# Fitting a minibinder to TnpV

The binder covers a mostly helical surface of the TnpV protein from Eubacteriales, where a stretch near the N-terminus meets a helix from much later in the chain. Acidic side chains, arginines and a tyrosine line the site.

Target sequence: MIDDKYYRYAAEQMERASREKKKYNGYKDKPERICFYTGRPYAERHEVFPGRPNRQISIEYGFQVDICPEKHRELQDNITPWAKAENQKWRSTYERAYIDRLMDEGEREEDALQSWMRLIGRNYIEELIPR

Starting binder, 67 residues: MFTPEELRRIAREARRLGDEALARVFERLARARNESERSRIGFRAYRHAERNPRMRSYLRRVAPDLQ

Here is the predicted structure of the unmutated complex.
């Protein structure tokens, strides 16, 4: 089940990325980056899908979460049970938000899922079956 | 809040005003199969409508208690 708070945050980040049309993060405005978990400033911007090419795709499409440094490292290390579950939660949330955006544009869910598979290469939503 | 019939009327108004994407999302909202889908599609629909001044005004007229 997709968490409404995570989903709405994800939709906002994707809209921000679309407006900014940036190809990389840059280093401005760290005080304005607010940690999703704590509400504190000076958060680091975490790319939800690591590795080549998915990190660059995450920057381009806004598949990102602003996270305090400590929790950001925990998610990157992906060792603790919390980190493993949280990474899955963010990745499935962004997949759902991306699919929903394409469906708003008129695509059928099946076709939007295939577009996601072409973009990221992996399905994080168990209920959806890629071809 | 809105019934499927009301949502379809909202979609027809969006289409009349030339916002085809908004019309489609309200039609999809009218067909939502469960509360999770309704919540996600509703969030998208109302957010899109809020950015369309004519649709924002229309919705405030037909549902003034949504504030």

Every structure and binding outcome here is computed, not measured. Each mutant alters the current lead, the best binder so far, and is compared with it.

## Helices 2 and 3 around target Asp104

Binder Val25 grazes target Asp104, while binder Arg28 forms a salt bridge with it and rests against target Met103. Would valine 25 to glutamate with arginine 28 to valine hurt the binder's grip?

Result: Yes, predicted binding is far weaker, with no reliable pose. Removing a positive charge and adding a negative one beside an aspartate probably creates repulsion.

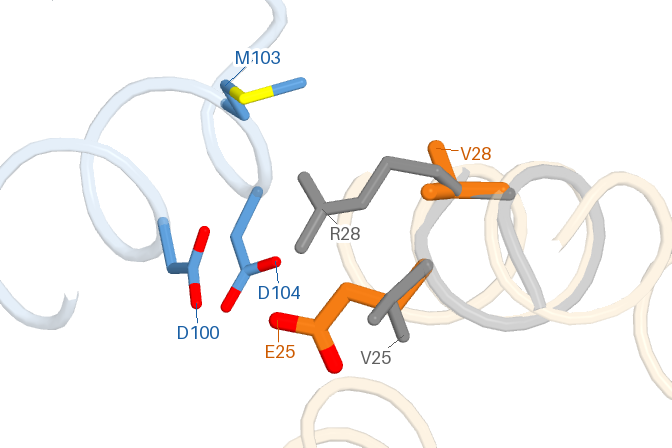
Valine 25 to glutamate and arginine 28 to valine on the lead's pose near target Asp100, Met103 and Asp104, with old side chains gray, new ones orange and target residues blue. The close-ups each come from a single predicted structure, whose polar contacts are dashed; the text goes by what most predictions agree on, which may be fewer bonds.

Binder Arg40, Arg44 and Arg47 pair with target Asp100, Asp104 and Glu15 respectively, and the first two also touch target Tyr7. Is combining arginine 40 to phenylalanine, arginine 44 to glutamine and arginine 47 to valine enhancing, neutral or detrimental?

Result: Strongly detrimental to predicted affinity. The mutant finds no convincing placement, plausibly because it sheds so much positive charge.

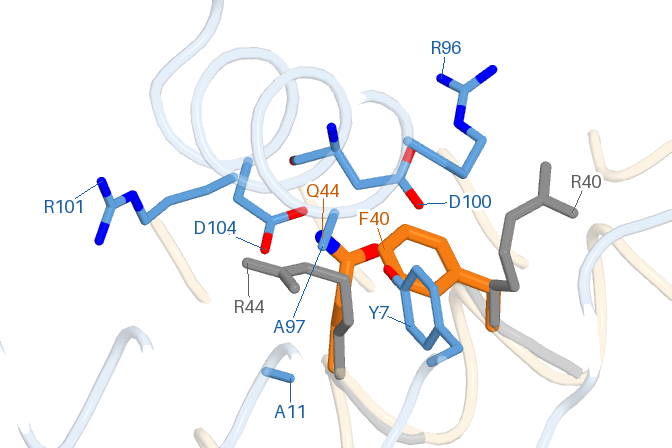
Arginine 40 to phenylalanine and arginine 44 to glutamine, overlaid near target Tyr7, Asp100 and Asp104.

Binder Ser39 hydrogen-bonds to target Asp4, while binder Arg28 and Arg44 share target Asp104. With arginine 28 to lysine, serine 39 to proline and arginine 44 to asparagine, is binding tighter or looser?

Result: Much looser in the prediction, with no dependable pose. Proline may distort helix 3, though either arginine's loss could also be responsible.

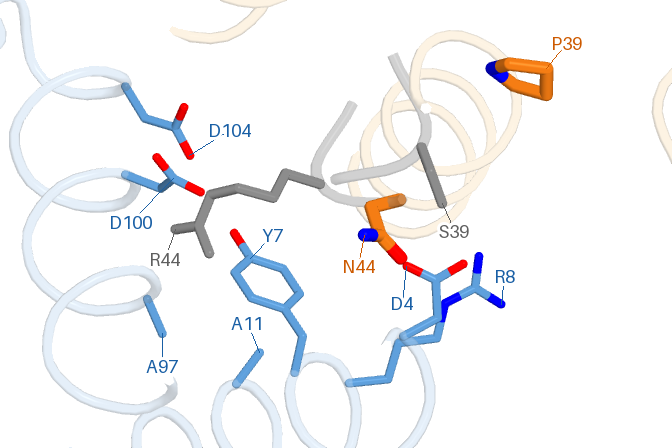
Serine 39 to proline and arginine 44 to asparagine, overlaid near target Asp4, Tyr7 and Asp104.

Binder Ala21 brushes target Asp104, binder Phe43 lies against target Tyr7 and Arg8, and binder Arg44 links target Tyr7 and Asp104. Alanine 21 to glycine, phenylalanine 43 to methionine and arginine 44 to lysine: keep or toss?

Result: Toss; modelled binding worsens sharply and the pose is uncertain. Lysine keeps the charge but may lack arginine's hydrogen-bonding reach, and the other mutations may loosen helix 2 and the packing.

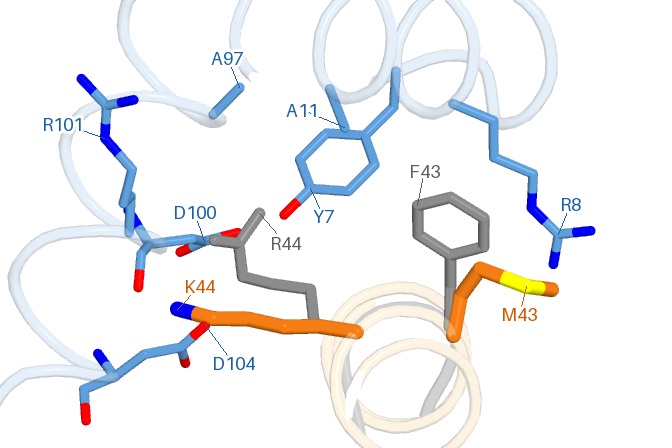
Phenylalanine 43 to methionine and arginine 44 to lysine, overlaid near target Tyr7, Arg8 and Asp104.

## The flanks near target Glu105 and Glu15

Binder Ala21 only just reaches target Asp104, and binder Arg47 pairs with target Glu15. Is binding worse or better with alanine 21 to arginine and arginine 47 to lysine?

Result: Better, as predicted by the model, and this mutant becomes the current lead. Binder Arg21 leans on target Asp104 and forms a salt bridge with target Glu105, while binder Lys47 retains target Glu15. The added bridge is a likely cause, although neither mutation is tested alone.

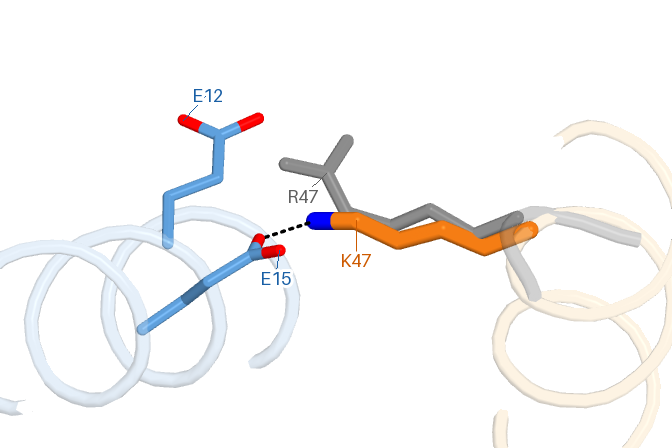
Arginine 47 to lysine beside target Glu12 and Glu15.

Binder Arg24 hydrogen-bonds to the backbone of target Asp104 and touches target Glu105 and Gly106. Binder Phe43 covers target Tyr7 and Arg8, while binder Glu50 has no steady partner. Would arginine 24 to asparagine, phenylalanine 43 to tyrosine and glutamate 50 to arginine hurt the grip?

Result: No, they are expected to improve it, and all three carry forward. Binder Asn24 keeps the backbone bond, Tyr43 keeps the ring packing, and Arg50 remains unpartnered. Binder Arg44 loses touch with target Arg101. These contacts do not explain the gain.

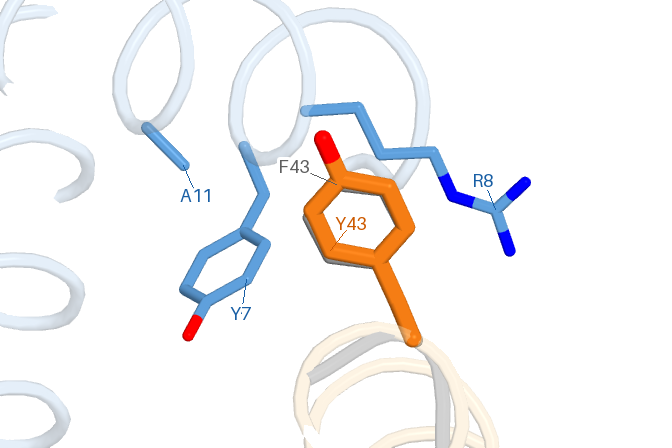
Phenylalanine 43 to tyrosine against target Tyr7, Arg8 and Ala11.

## The center of the interface and its neighbors

Binder Arg21 pairs with target Glu105, while binder Arg44 and His48 both bond to target Asp104. How would you classify arginine 21 to glutamine, arginine 44 to lysine and histidine 48 to leucine: enhancing, neutral or detrimental?

Result: Highly detrimental to computed affinity, with no trustworthy pose. Disrupting the polar network around target Asp104 is one plausible cause.

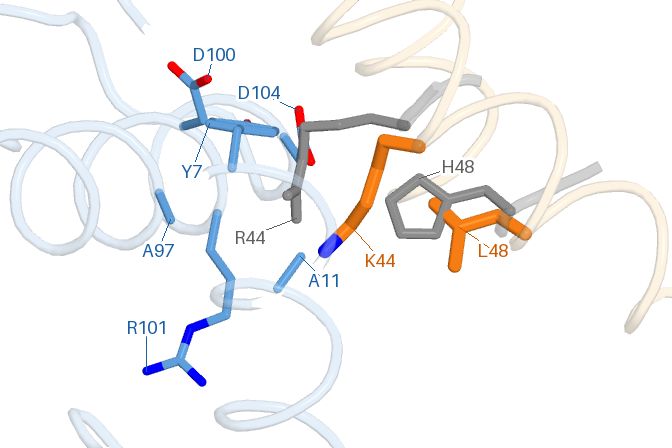
Arginine 44 to lysine and histidine 48 to leucine near target Tyr7, Arg101 and Asp104.

Binder Tyr43 sits on target Tyr7 and Arg8, and binder Arg51 pairs with target Glu15 near target Arg19. Does a mutant with tyrosine 43 to arginine and arginine 51 to alanine bind more tightly or more loosely?

Result: Far more loosely in the model, without a settled placement. It gives up a ring and a salt bridge, and target Arg8 may repel the new arginine.

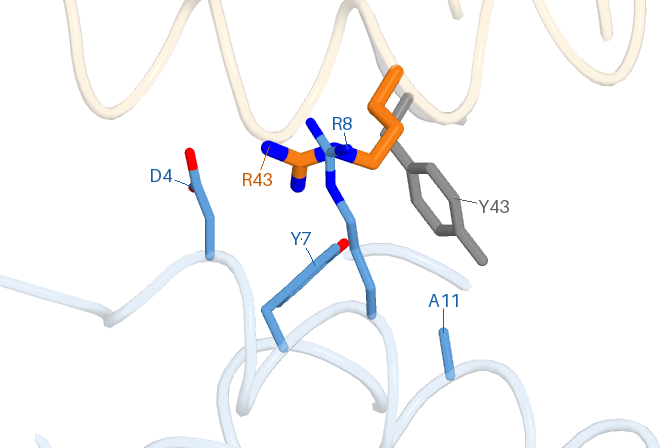
Tyrosine 43 to arginine, overlaid near target Tyr7 and Arg8.

Binder Arg28 bridges target Asp100 and Asp104. Binder Arg40 pairs with target Asp100 and lies along target Ile2, Tyr7 and Arg96, while binder Arg50 makes no lasting contact. Arginine 28 to glutamate, arginine 40 to lysine and arginine 50 to phenylalanine: keep or toss?

Result: Toss; predicted binding falls steeply and no clear pose emerges. A glutamate facing two aspartates is a likely contributor.

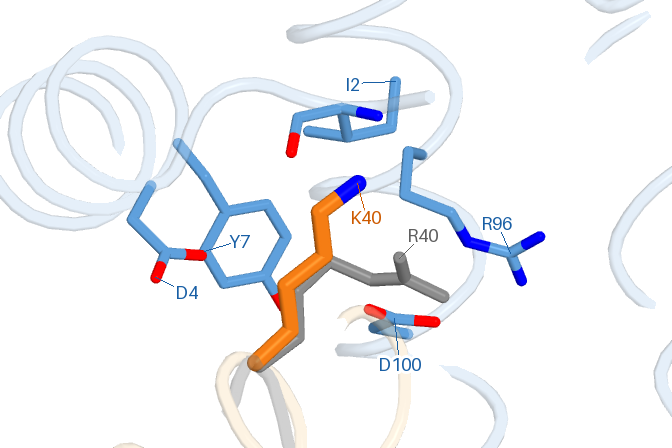
Arginine 40 to lysine, overlaid near target Ile2, Tyr7, Arg96 and Asp100.

Besides bridging those aspartates, binder Arg28 rests on target Met103. Is binding worse or better with arginine 28 to asparagine alone?

Result: Much worse in the prediction, which no longer places the binder reliably. Short, neutral asparagine presumably cannot replace arginine's reach and charge.

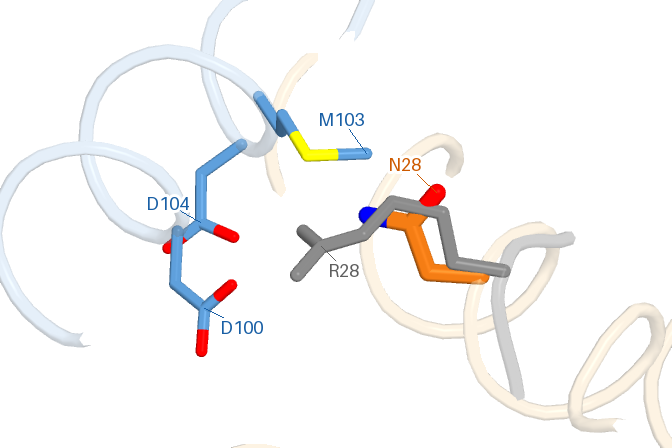
Arginine 28 to asparagine, overlaid near target Asp100, Met103 and Asp104.

## Binder positions 21 and 47

Binder Arg21 and Lys47 form salt bridges with target Glu105 and Glu15 respectively. Would arginine 21 to tyrosine with lysine 47 to asparagine hurt the grip?

Result: Yes, it is expected to weaken greatly, and the pose is unresolved. The bulky ring may fit poorly, or asparagine, a poor helix former, may unsettle helix 3.

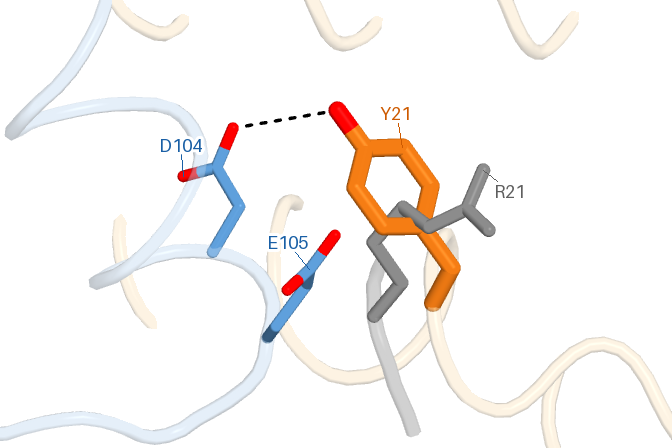
Arginine 21 to tyrosine beside target Asp104 and Glu105.

Binder Lys47 has target Glu15 as its only steady partner. Is lysine 47 to alanine enhancing, neutral or detrimental?

Result: Neutral; predicted affinity is about the same, and the current lead stays. Alanine makes no stable contact, suggesting that this salt bridge adds little, as is common for charges exposed to water.

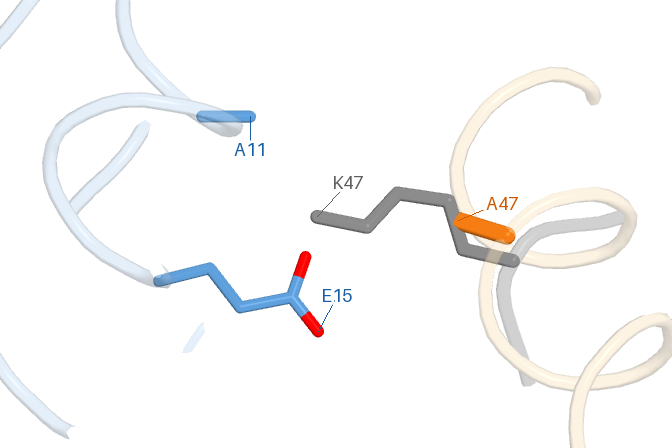
Lysine 47 to alanine near target Ala11 and Glu15.

Binder Arg21 and Val25 both touch target Asp104, and binder Lys47 pairs with target Glu15. With arginine 21 to tyrosine, valine 25 to alanine and lysine 47 to phenylalanine, is binding tighter or looser?

Result: Far looser as modelled, with no credible pose. Both mutants carrying Tyr21 fare badly, which casts suspicion on that ring without isolating it.

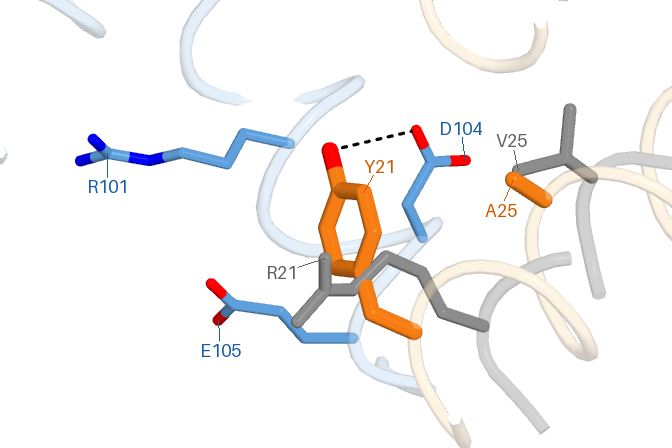
Arginine 21 to tyrosine and valine 25 to alanine near target Arg101, Asp104 and Glu105.

Binder Arg21 lies against target Asp104 while pairing with target Glu105. Arginine 21 to methionine: keep or toss?

Result: Either; predicted binding hardly changes, so the current lead retains arginine. Methionine loses the salt bridge but still touches target Asp104, and binder Arg44 regains target Arg101. A long, flexible side chain may matter more here than charge.

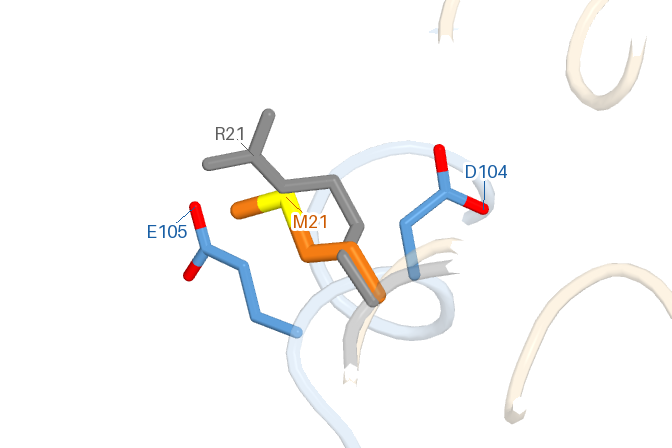
Arginine 21 to methionine beside target Asp104 and Glu105.

## Helix 3 along the target's N-terminal helix

Binder Ser39 bonds to target Asp4, while binder Arg40 and Arg44 touch target Tyr7 and pair with target Asp100 and Asp104. Is binding worse or better with serine 39 to lysine, arginine 40 to histidine and arginine 44 to valine?

Result: Far worse by computation, with the placement in doubt. Histidine and valine probably cannot span the two target helices as the arginines do.

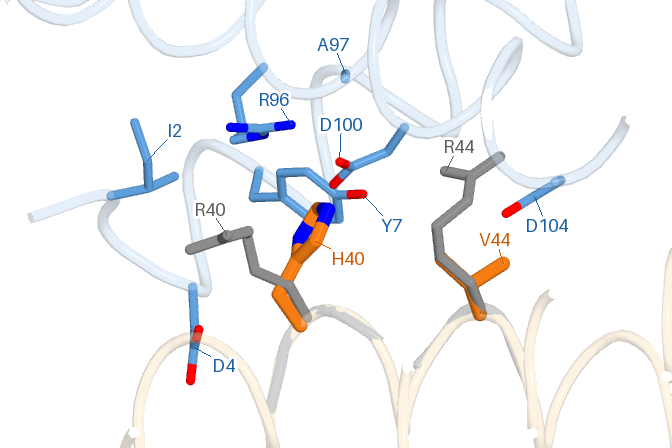
Arginine 40 to histidine and arginine 44 to valine, overlaid near target Tyr7, Asp100 and Asp104.

Binder Tyr43 contacts target Tyr7 and Arg8, and binder Arg51 pairs with target Glu15. Would tyrosine 43 to arginine with arginine 51 to phenylalanine hurt the grip?

Result: Yes, predicted binding weakens greatly. Neither new residue holds a contact, and the binder shifts, its Arg21 and Asn24 trading earlier interactions for backbone bonds to target Glu105 and Gly106. This suggests that the ring, the salt bridge or both hold helix 3 in place.

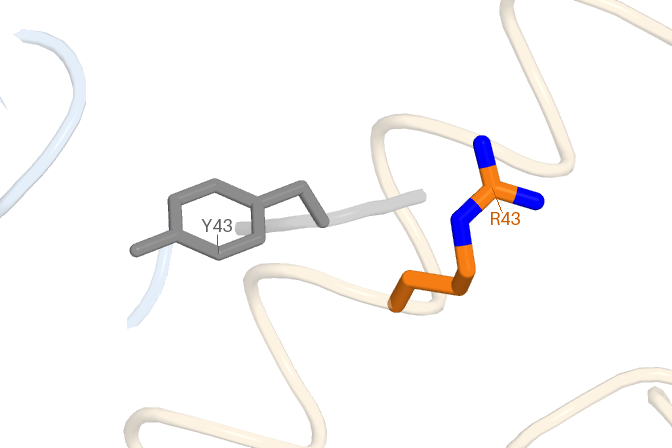
Tyrosine 43 to arginine, with the earlier binder laid onto the mutant's pose.

Binder Lys47 still forms its salt bridge with target Glu15. Is lysine 47 to methionine enhancing, neutral or detrimental?

Result: Enhancing for predicted affinity, and the mutant becomes the current lead. Methionine nestles against target Ala11, Glu12 and Glu15. Binder Tyr43 exchanges target Tyr7 for Glu12, while binder Arg21 and Arg44 gain packing with target Glu105 and Arg101. The alanine and the glutamates' carbon stems probably offer a nonpolar patch that suits methionine.

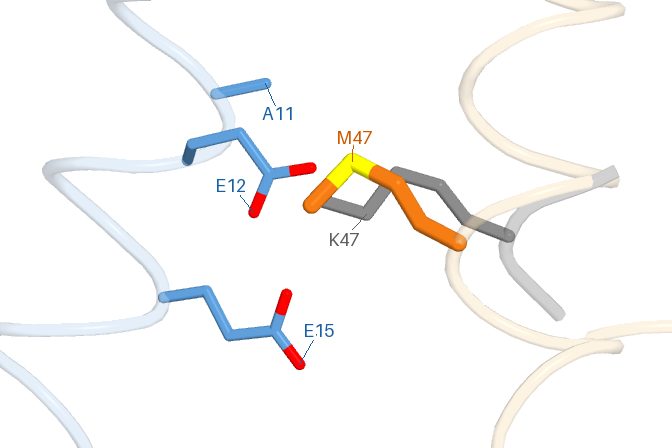
Lysine 47 to methionine against target Ala11, Glu12 and Glu15.

## The whole interface

The best design overall: MFTPEELRRIAREARRLGDERLANVFERLARARNESERSRIGYRAYMHARRNPRMRSYLRRVAPDLQ

It carries alanine 21 to arginine, arginine 24 to asparagine, phenylalanine 43 to tyrosine, arginine 47 to methionine and glutamate 50 to arginine. Its interface is confidently modelled, and its predicted binding is far better than the starting design's. In this complex, binder Tyr43 also hydrogen-bonds to target Glu12, and binder Arg50 pairs with target Glu12 and Glu15.

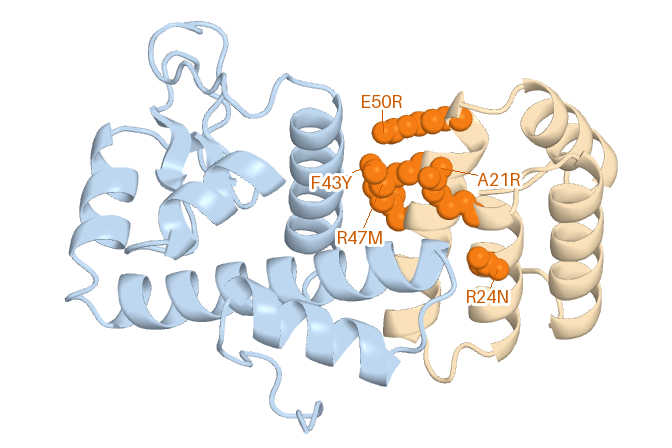
The final complex, with the target pale blue, the binder pale orange and side chains that differ from the start as orange spheres.

The predictions favor arginines at binder positions 28, 40 and 44, facing target Asp100 and Asp104, with the latter two also resting on target Tyr7. The evidence is firmest for Arg28, the only one of these mutated alone. Binder Asn24, Val25 and His48 complete the network around target Asp104.

Along the target's N-terminal helix, the favored binder has serine at 39, an aromatic ring at 43, methionine at 47 and arginines at 50 and 51. Not every glutamate needs an opposing charge: methionine outperforms lysine at 47 and about matches arginine at 21, on helix 2.

The predictions argue against shortening and neutralizing binder Arg28. On the weaker evidence of combined mutations, they also discourage replacing Arg40, Arg44 or Arg51, placing acids opposite the target's aspartates, and introducing proline at 39, arginine at 43 or tyrosine at 21.